Target, a NIPSNAP domain-containing protein: MVAQLRIYTINRGMMASWLQLFYEHIRPLHERLGMPVQNAWVNAERTEFIWVRSFNDREEIEAKEAAYFASPERTALGDQPTRHIAKIEVRVMEEVPATAGVS

Starting nanobody (VHH): DVQLVESGGGLVQPGGSLRLSCAASGVIFSGWAMGWFRQAPGKEREFIGAISKGGDKTFYAISEKGRFTISRDNSKNTLYLQMNSLRPEDTAVYYCAKNFDGNVLREGFFQYWGQGTLVTVSS

Predicted complex (target, then binder):
């Protein structure tokens, strides 16, 4: 399993609106398209939304991202998601087994 | 699995011109906004500008008086940077980057950098 750590810098005053949009529209669409959201956090200053979505392997990332942006649901949102976001950082990660390092 | 490969860099004299290319291996290139960045030795990466998925909108972060032009050819999955009237301060590694939202040209949305191509401007 591979995942993307995604760190969104959210525009001042827009975190509550972002969370509503994310949980009402963005997360359900990700689940339907096979990119389950593993977890999400907000930093102490409430300026960053940090979340992880997962994939079966690296080879499917491009296709699933393309399907997301081409979907009728994402298209219907227009620029609503991007109006909340100042910056996106992404890192691709591989899962480490929970038993790693146990002697 | 998308790779961005920059090319066209090299040694050029001040006042010269270069055209950089960025080849993309992704089948969805025409859906991406594309951007150019550079990083001079010992400096932070600098946003040059970006072009929308259709090529109909451009944004330039650098105040270079029109010396740099960004274009794309979607039939060839290739992004270009034309650099004219080059100066020693343009010496840097040049990177292309993509943004899956094809209409957002803001610096903070670009990711998935290529390996870079070195441009050296010196007499």
């Amino acid at each position: 399993m591979v995942a993307q750590l995604r760190i969104y810098t959210i525009n001042r005053g827009m975190m509550a609106s972002w969370l509503q949009l994310f949980y009402e529209h963005i997360r359900p669409l990700h689940e339907r398209l096979g990119m389950p959201v593993q977890n999400a956090w907000v930093n102490a200053e409430r300026t960053e939304f940090i979340w992880v979505r997962s994939f079966n392997d690296r080879e499917e990332i491009e296709a699933k991202e393309a399907a997301y942006f081409a979907s009728p649901e994402r298209t219907a949102l227009g620029d609503q998601p991007t109006r909340h976001i100042a910056k996106i950082e992404v890192r691709v990660m591989e899962e480490v087994p929970a038993t790693a390092g146990v002697s | 699995d998308v790779q961005l490969v920059e090319s066209g860099g090299g040694l050029v004299q001040p006042g010269g011109s270069l055209r950089l290319s960025c080849a993309a291996s992704g089948v969805i290139f025409s859906g991406w906004a594309m951007g150019w960045f550079r990083q001079a030795p010992g400096k932070e990466r600098e946003f040059i500008g970006a072009i929308s998925k259709g090529g109909d909108k451009t944004f330039y972060a650098i105040s270079e008086k029109g010396r740099f032009t960004i274009s794309r050819d979607n039939s060839k999955n290739t992004l270009y940077l034309q650099m004219n009237s080059l100066r020693p301060e343009d010496t840097a590694v040049y990177y292309c980057a993509k943004n899956f939202d094809g209409n957002v040209l803001r610096e903070g949305f670009f990711q998935y950098w290529g390996q870079g191509t070195l441009v050296t401007v010196s007499s």

The site spans helices carrying target Glu62, Glu65, Phe69, Arg74 and Thr82, a loop at Ile85, and a strand running from Ala86 to Val90. The starting binder meets it mainly through CDR3, while CDR1 and the N-terminus lie near target Glu62. Numbering is sequential along each chain and follows no antibody scheme. None of these binders has been made or assayed, so all structures and outcomes are predictions.

## Variant 1: Asp101→Glu

Binder Asp101, in CDR3, rests against target Phe69 and forms a salt bridge with target Arg74. With glutamate here, predicted affinity is far higher than for the starting design, and the mutation is carried forward.

Glu101 keeps both contacts and also reaches target Thr82 and Ile88. Its extra methylene probably lets it fill more of the site while still pairing with the arginine. Other shifts may contribute: binder Ile28 and Trp32 gain hydrogen bonds to target Glu62, Trp32 meets target Glu65, and binder Phe100 leaves target Glu65 and Phe69.

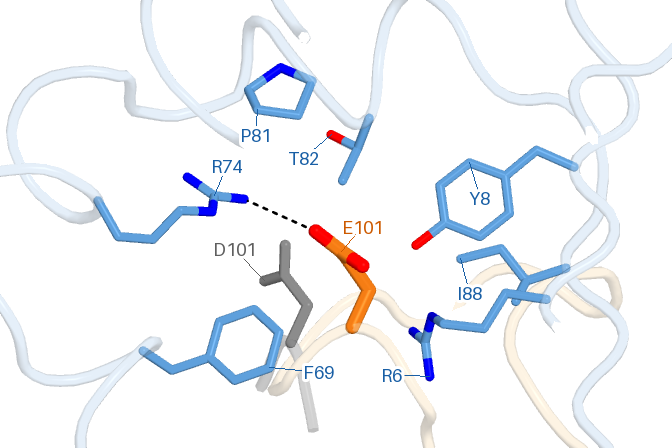
Asp101→Glu, with the old side chain in gray, the new one in orange, and target residues including Phe69, Arg74, Thr82 and Ile88 in blue. In every panel, a dashed line is a polar contact in that particular model; the discussion ignores those that don't recur across predictions.

## Variant 2: Gly102→Tyr

Binder Gly102, next along CDR3, only grazes target Phe69. The tyrosine variant is expected to be a weaker binder than the best design so far, so glycine stays.

Tyr102 does lie against Phe69, and the contacts alone do not explain the loss. Fitting a large ring into this loop may cost more than the contact returns.

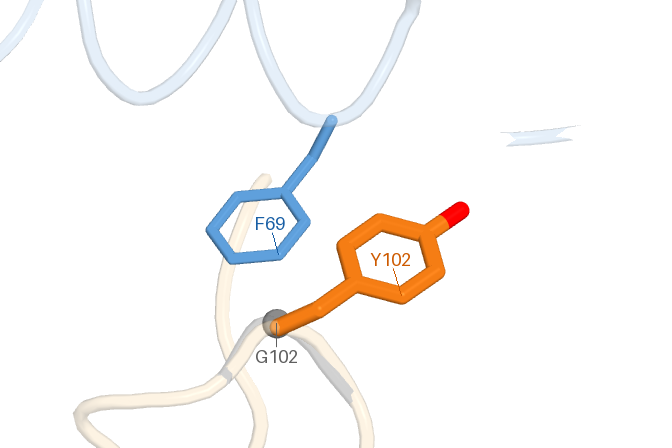
Gly102→Tyr beside target Phe69.

## Variant 3: Arg106→Leu

In CDR3, binder Arg106 hydrogen-bonds to the target backbone at Thr82 and Ile85. Leucine gives a much lower predicted affinity and is not kept.

Leu106 makes no lasting contact with the target. Arginine is long and can donate hydrogen bonds to backbone carbonyls, and losing that reach and polarity is the likely cause.

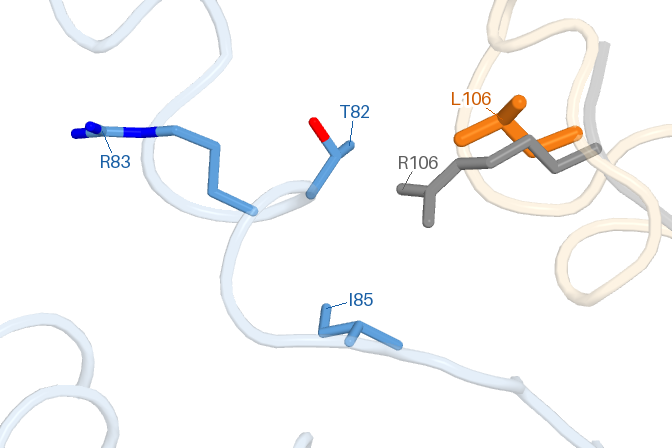
Arg106→Leu with target Thr82, Arg83 and Ile85.

## Variant 4: Glu101→Leu

Binder Glu101 touches target Phe69, Thr82 and Ile88 while pairing with Arg74. Leucine in its place is expected to make a far weaker binder, and glutamate remains.

Leu101 sits against target Thr82, Ile85 and Ile88, but the salt bridge and the Phe69 contact are gone. Target Ile88 also loses binder Phe109 and picks up binder Phe100. Nonpolar contact apparently cannot replace the charge pair, and the rearrangement may add to the cost.

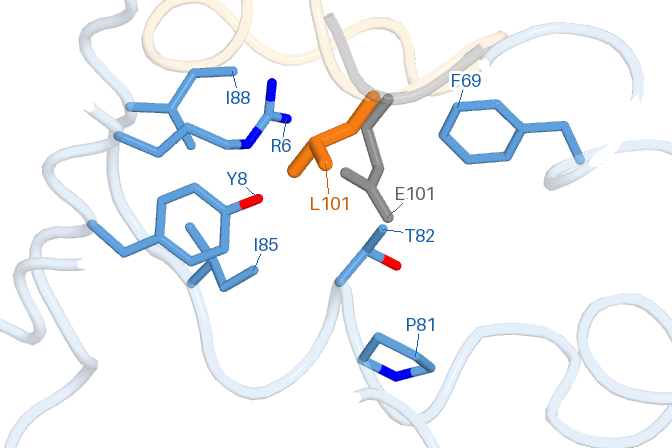
Glu101→Leu among target residues including Phe69, Thr82, Ile85 and Ile88.

## Variant 5: Phe109→Met

The ring of binder Phe109, in CDR3, nestles against target Thr82, Ile85 and Ile88. Predicted affinity is far lower with methionine, which is set aside.

Met109 retains the two isoleucines but loses Thr82, and a hydrogen bond from the backbone of binder Phe100 to target Arg6 disappears. A slim, flexible chain probably covers this largely nonpolar patch less fully than a rigid ring.

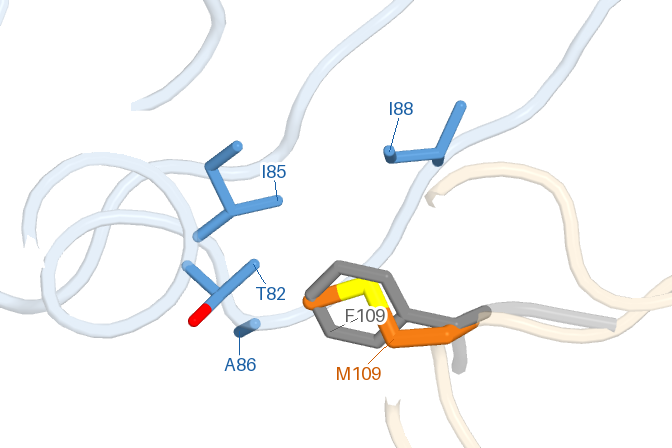
Phe109→Met with target Thr82, Ile85, Ala86 and Ile88.

## Variant 6: Gly108→Leu

Binder Gly108 ties CDR3 to the target strand through a backbone-to-backbone hydrogen bond with Ile88. The leucine variant is expected to be a much weaker binder and is dropped.

No reliable bound arrangement emerges, so its contacts cannot be described. One possibility is that a bulky, branched side chain is hard to fit where two backbones come so close.

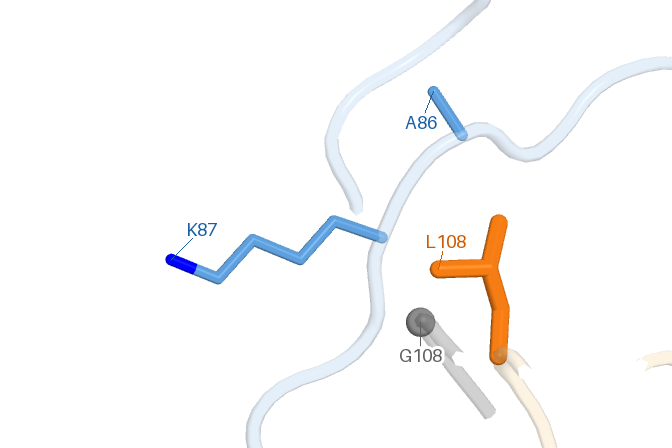
Gly108→Leu near target Ala86 and Lys87.

## Variant 7: Phe100→Met

In the best design so far, CDR3 residue Phe100 leans on target Val90, and its backbone hydrogen-bonds to target Arg6. Methionine yields a higher predicted affinity and is carried forward alongside Glu101.

Met100 touches both target Ile88 and Val90, although the Arg6 bond is no longer seen. Its flexibility may let it settle across these two branched side chains more easily than the ring can.

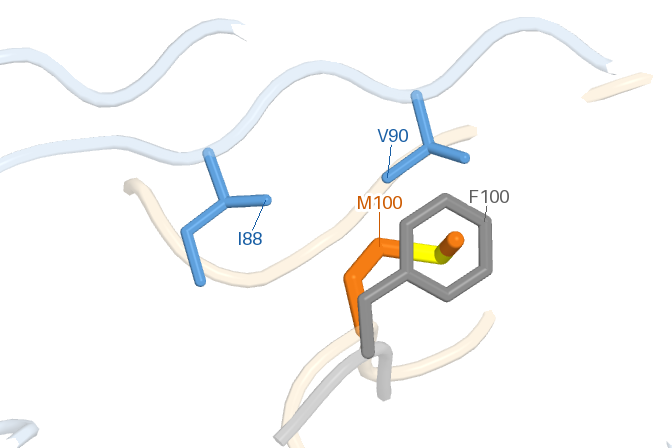
Phe100→Met beside target Ile88 and Val90.

## Variant 8: Phe109→Asn

With Met100 in place, binder Phe109 still covers target Thr82, Ile85 and Ile88. Changing it to asparagine leaves predicted affinity far lower, so the ring stays.

The modelled complex is too uncertain to read contacts from. A small polar amide is probably a poor partner for two isoleucines, as it offers little surface and is costly to remove from water.

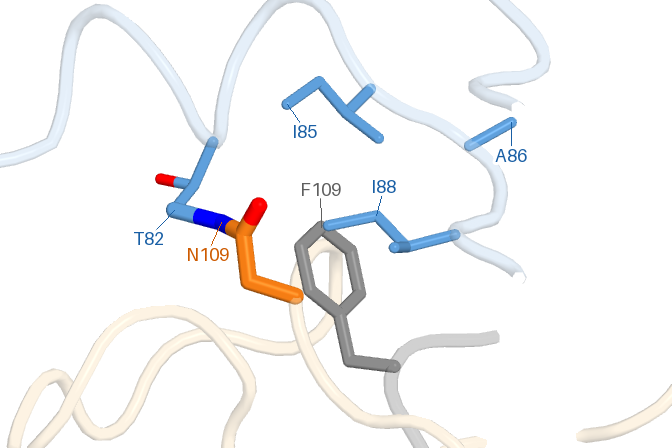
Phe109→Asn with target Thr82, Ile85, Ala86 and Ile88.

## Variant 9: Met100→Asp

Binder Met100 lies across target Ile88 and Val90. Aspartate is expected to give a weaker binder, and methionine is retained.

Asp100 trades that packing for a salt bridge with target Arg6, but also sits near the like charge of target Glu65. Binder Trp32 gains contact with target Ala66, and binder Gln111 shifts its hydrogen bond from the target backbone at Val90 to Ile88. Repulsion and lost nonpolar contact probably outweigh the new charge pair.

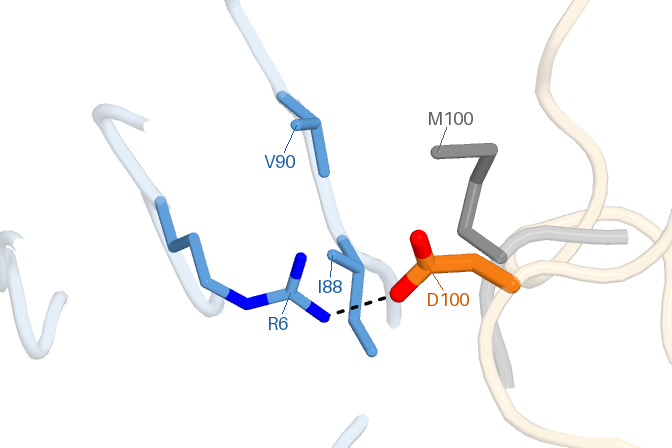
Met100→Asp with target Arg6, Ile88 and Val90.

## Variant 10: Phe109→Ser

This mutation puts a small hydroxyl side chain where binder Phe109 meets target Thr82, Ile85 and Ile88. The result is a much lower predicted affinity, and serine is not adopted.

The binder cannot be placed on the target with confidence. Serine presumably leaves most of the ring's space empty and the nonpolar patch uncovered.

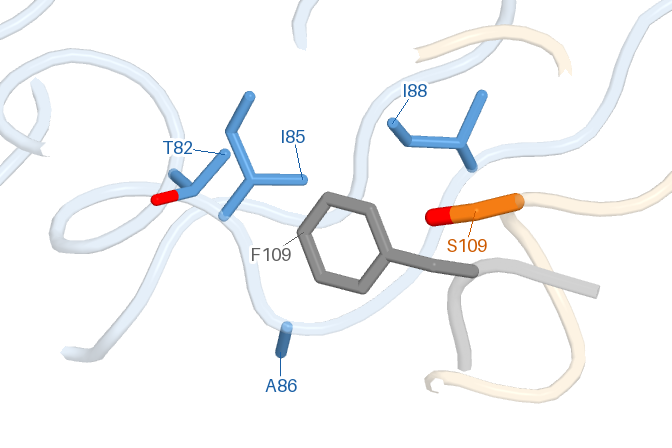
Phe109→Ser near target Thr82, Ile85, Ala86 and Ile88.

## Variant 11: Gln111→Asp

Near the end of CDR3, binder Gln111 both rests on target Val90 and hydrogen-bonds to its backbone. Predicted affinity is lower with aspartate, so glutamine stays.

Asp111 preserves the hydrogen bond but loses the packing. The shorter side chain likely offers the valine too little surface.

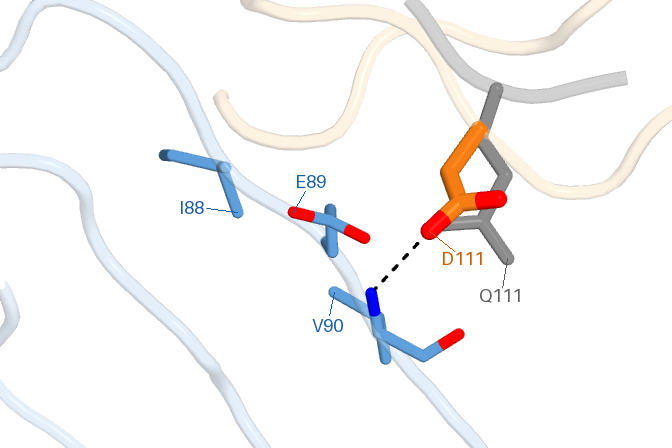
Gln111→Asp alongside target Ile88, Glu89 and Val90.

## Variant 12: Gly102→Ile

Binder Gly102 has only marginal contact with target Phe69. With isoleucine, predicted affinity is about the same, and the best design so far keeps glycine.

Ile102 makes fuller contact with Phe69, as tyrosine does. Neither brings a predicted gain, which suggests that extra packing from this position is worth little or is offset by strain in the loop.

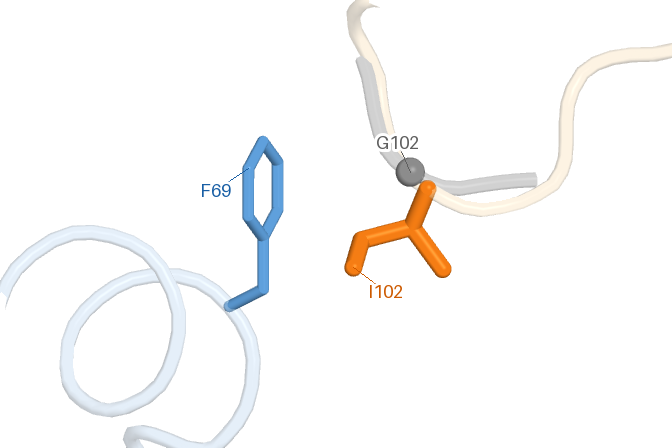
Gly102→Ile beside target Phe69.

## Variant 13: Phe109→Tyr

Tyrosine adds a hydroxyl to the binder ring that contacts target Thr82, Ile85 and Ile88. This variant is expected to be a weaker binder and is not carried forward.

Tyr109 holds all three contacts and adds a hydrogen bond to the Ile85 backbone, while binder Arg106 gains packing against target Thr82. These contacts do not account for the decline, though burying the hydroxyl may carry a cost. The loss is smaller than with methionine, asparagine or serine, consistent with a preference for an aromatic ring.

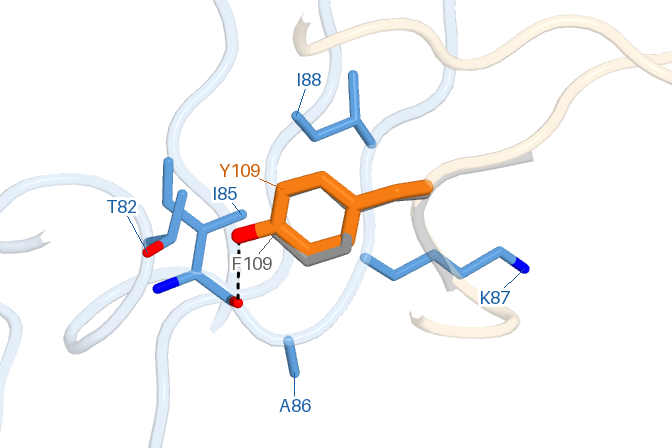
Phe109→Tyr with target Thr82, Ile85, Ala86, Lys87 and Ile88.

## Variant 14: Arg106→Tyr

In the best design so far, binder Arg106 hydrogen-bonds to the backbone of target Thr82. Tyrosine makes predicted affinity far lower, and arginine remains.

Tyr106 gives up the bond and lies against target Ala86. As with leucine, the large loss accompanies a missing backbone hydrogen bond, which points to that bond as an anchor for the loop.

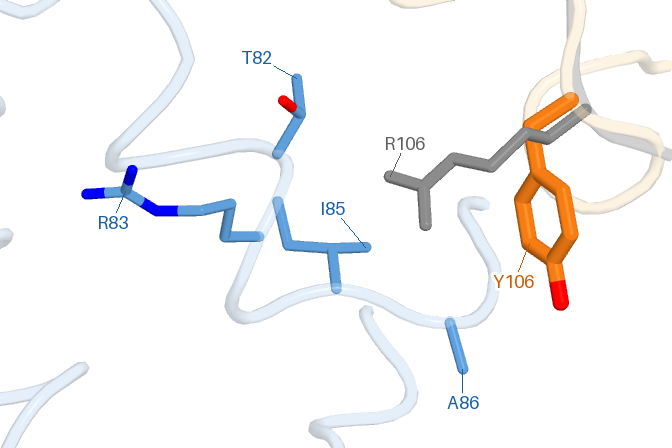
Arg106→Tyr with target Thr82, Arg83, Ile85 and Ala86.

## Variant 15: Glu101→Val

Binder Glu101 combines a salt bridge to target Arg74 with packing against target Phe69, Thr82 and Ile88. A weaker binder is expected with valine, so glutamate is kept.

Val101 still touches Phe69 and Thr82 but loses Ile88 and the salt bridge. Taken with aspartate and leucine, this suggests that the position needs both negative charge and length.

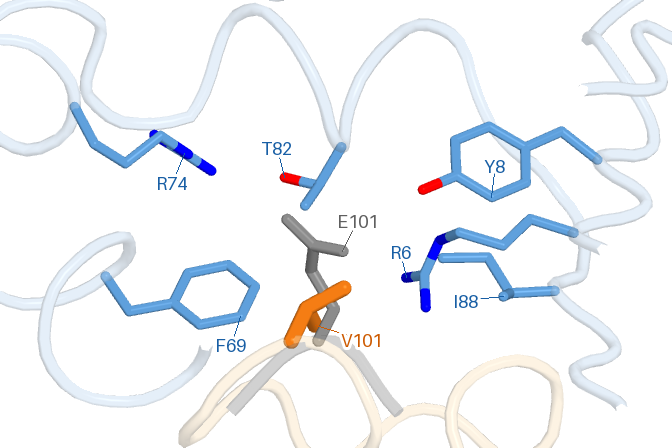
Glu101→Val among target residues including Phe69, Arg74, Thr82 and Ile88.

## Variant 16: Gln111→Arg

Binder Gln111 engages target Val90 through packing and a hydrogen bond to its backbone. The arginine variant has lower predicted affinity and is set aside.

Arg111, like aspartate, keeps only the hydrogen bond. Since opposite charges fare alike, the fit of neutral glutamine against the valine is probably what matters.

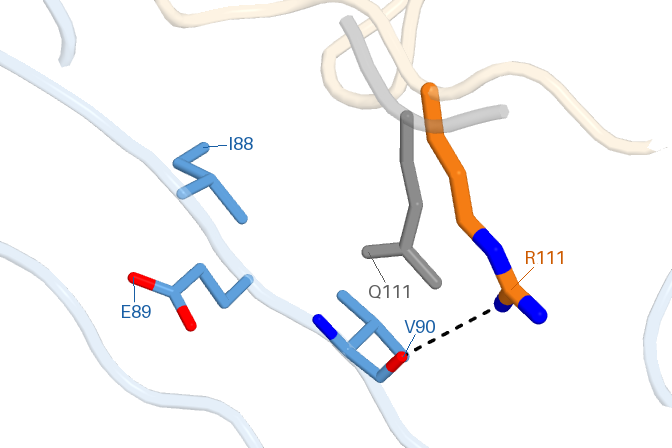
Gln111→Arg alongside target Ile88, Glu89 and Val90.

## Variant 17: Val27→Phe

Binder Val27, in CDR1, sits against target Glu62. Phenylalanine leaves predicted affinity essentially unchanged, and valine stays.

Phe27 touches the same glutamate and finds no new partner. A larger nonpolar side chain seems to have little to gain beside this charged helix residue.

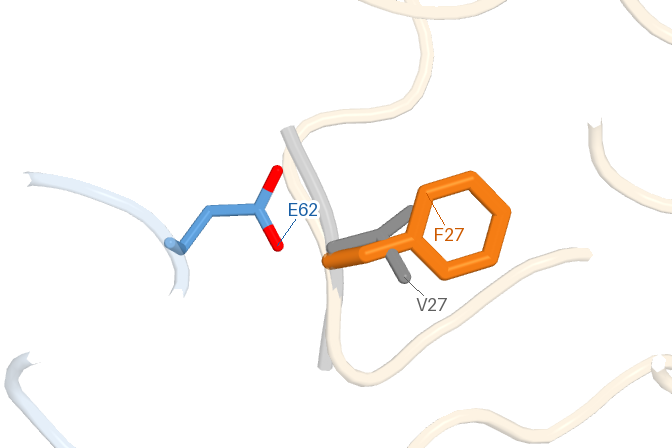
Val27→Phe beside target Glu62.

## Variant 18: Gly108→Met

Binder Gly108 pairs its backbone with that of target Ile88. Methionine is expected to make a weaker binder, so glycine is retained.

Met108 preserves the hydrogen bond and adds contact with target Lys87, so the contacts leave the loss unexplained. Glycine may permit a loop shape that larger residues strain, with unbranched methionine less disruptive than leucine.

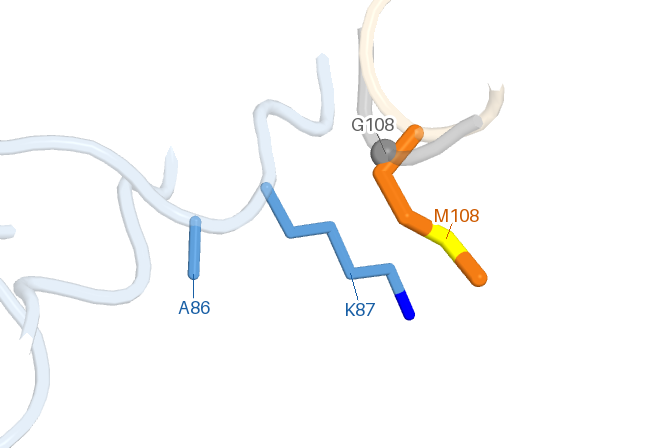
Gly108→Met near target Ala86 and Lys87.

## The best design and what the target wants

The best design overall carries Phe100→Met + Asp101→Glu: DVQLVESGGGLVQPGGSLRLSCAASGVIFSGWAMGWFRQAPGKEREFIGAISKGGDKTFYAISEKGRFTISRDNSKNTLYLQMNSLRPEDTAVYYCAKNMEGNVLREGFFQYWGQGTLVTVSS

Its predicted affinity is far higher than that of the starting design, and its interface is modelled with moderate confidence.

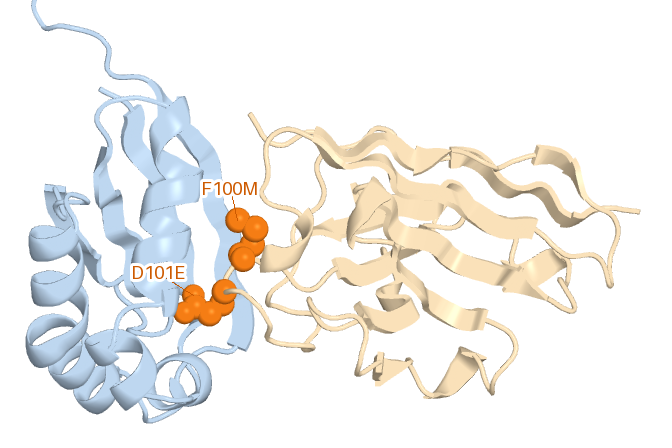
The whole final complex, with the target in pale blue, the binder in pale orange, and the side chains of binder Met100 and Glu101 as orange spheres.

The predictions favor a CDR3 that covers the target's Thr82, Ile85, Ile88 and Val90 surface and secures it with a few polar links. At binder position 101 they favor glutamate, which pairs with target Arg74 while packing against Phe69, Thr82 and Ile88. Binder position 109 does best with a plain aromatic ring, and position 100 with flexible, nonpolar methionine.

Three binder residues hold the target backbone and are best preserved: Arg106 at target Thr82, Gly108 at target Ile88 and Gln111 at target Val90. Along the helix, binder Val27, Ile28 and Trp32 gather around target Glu62, Trp32 also meets target Glu65 and Phe69, and binder Asp1 pairs with target Arg58. Of these helix contacts, only position 27 is varied, so the importance of the others is unknown.

The predictions argue against removing the charge at binder position 101, replacing the ring or adding polarity at 109, placing aspartate at 100, charging 111, or adding bulk at 108. Larger side chains at 27 and 102 bring no predicted benefit. An added contact is not enough on this target: the favored mutations extend packing onto target Ile88 while preserving the Arg74 salt bridge and the pairing with the target strand.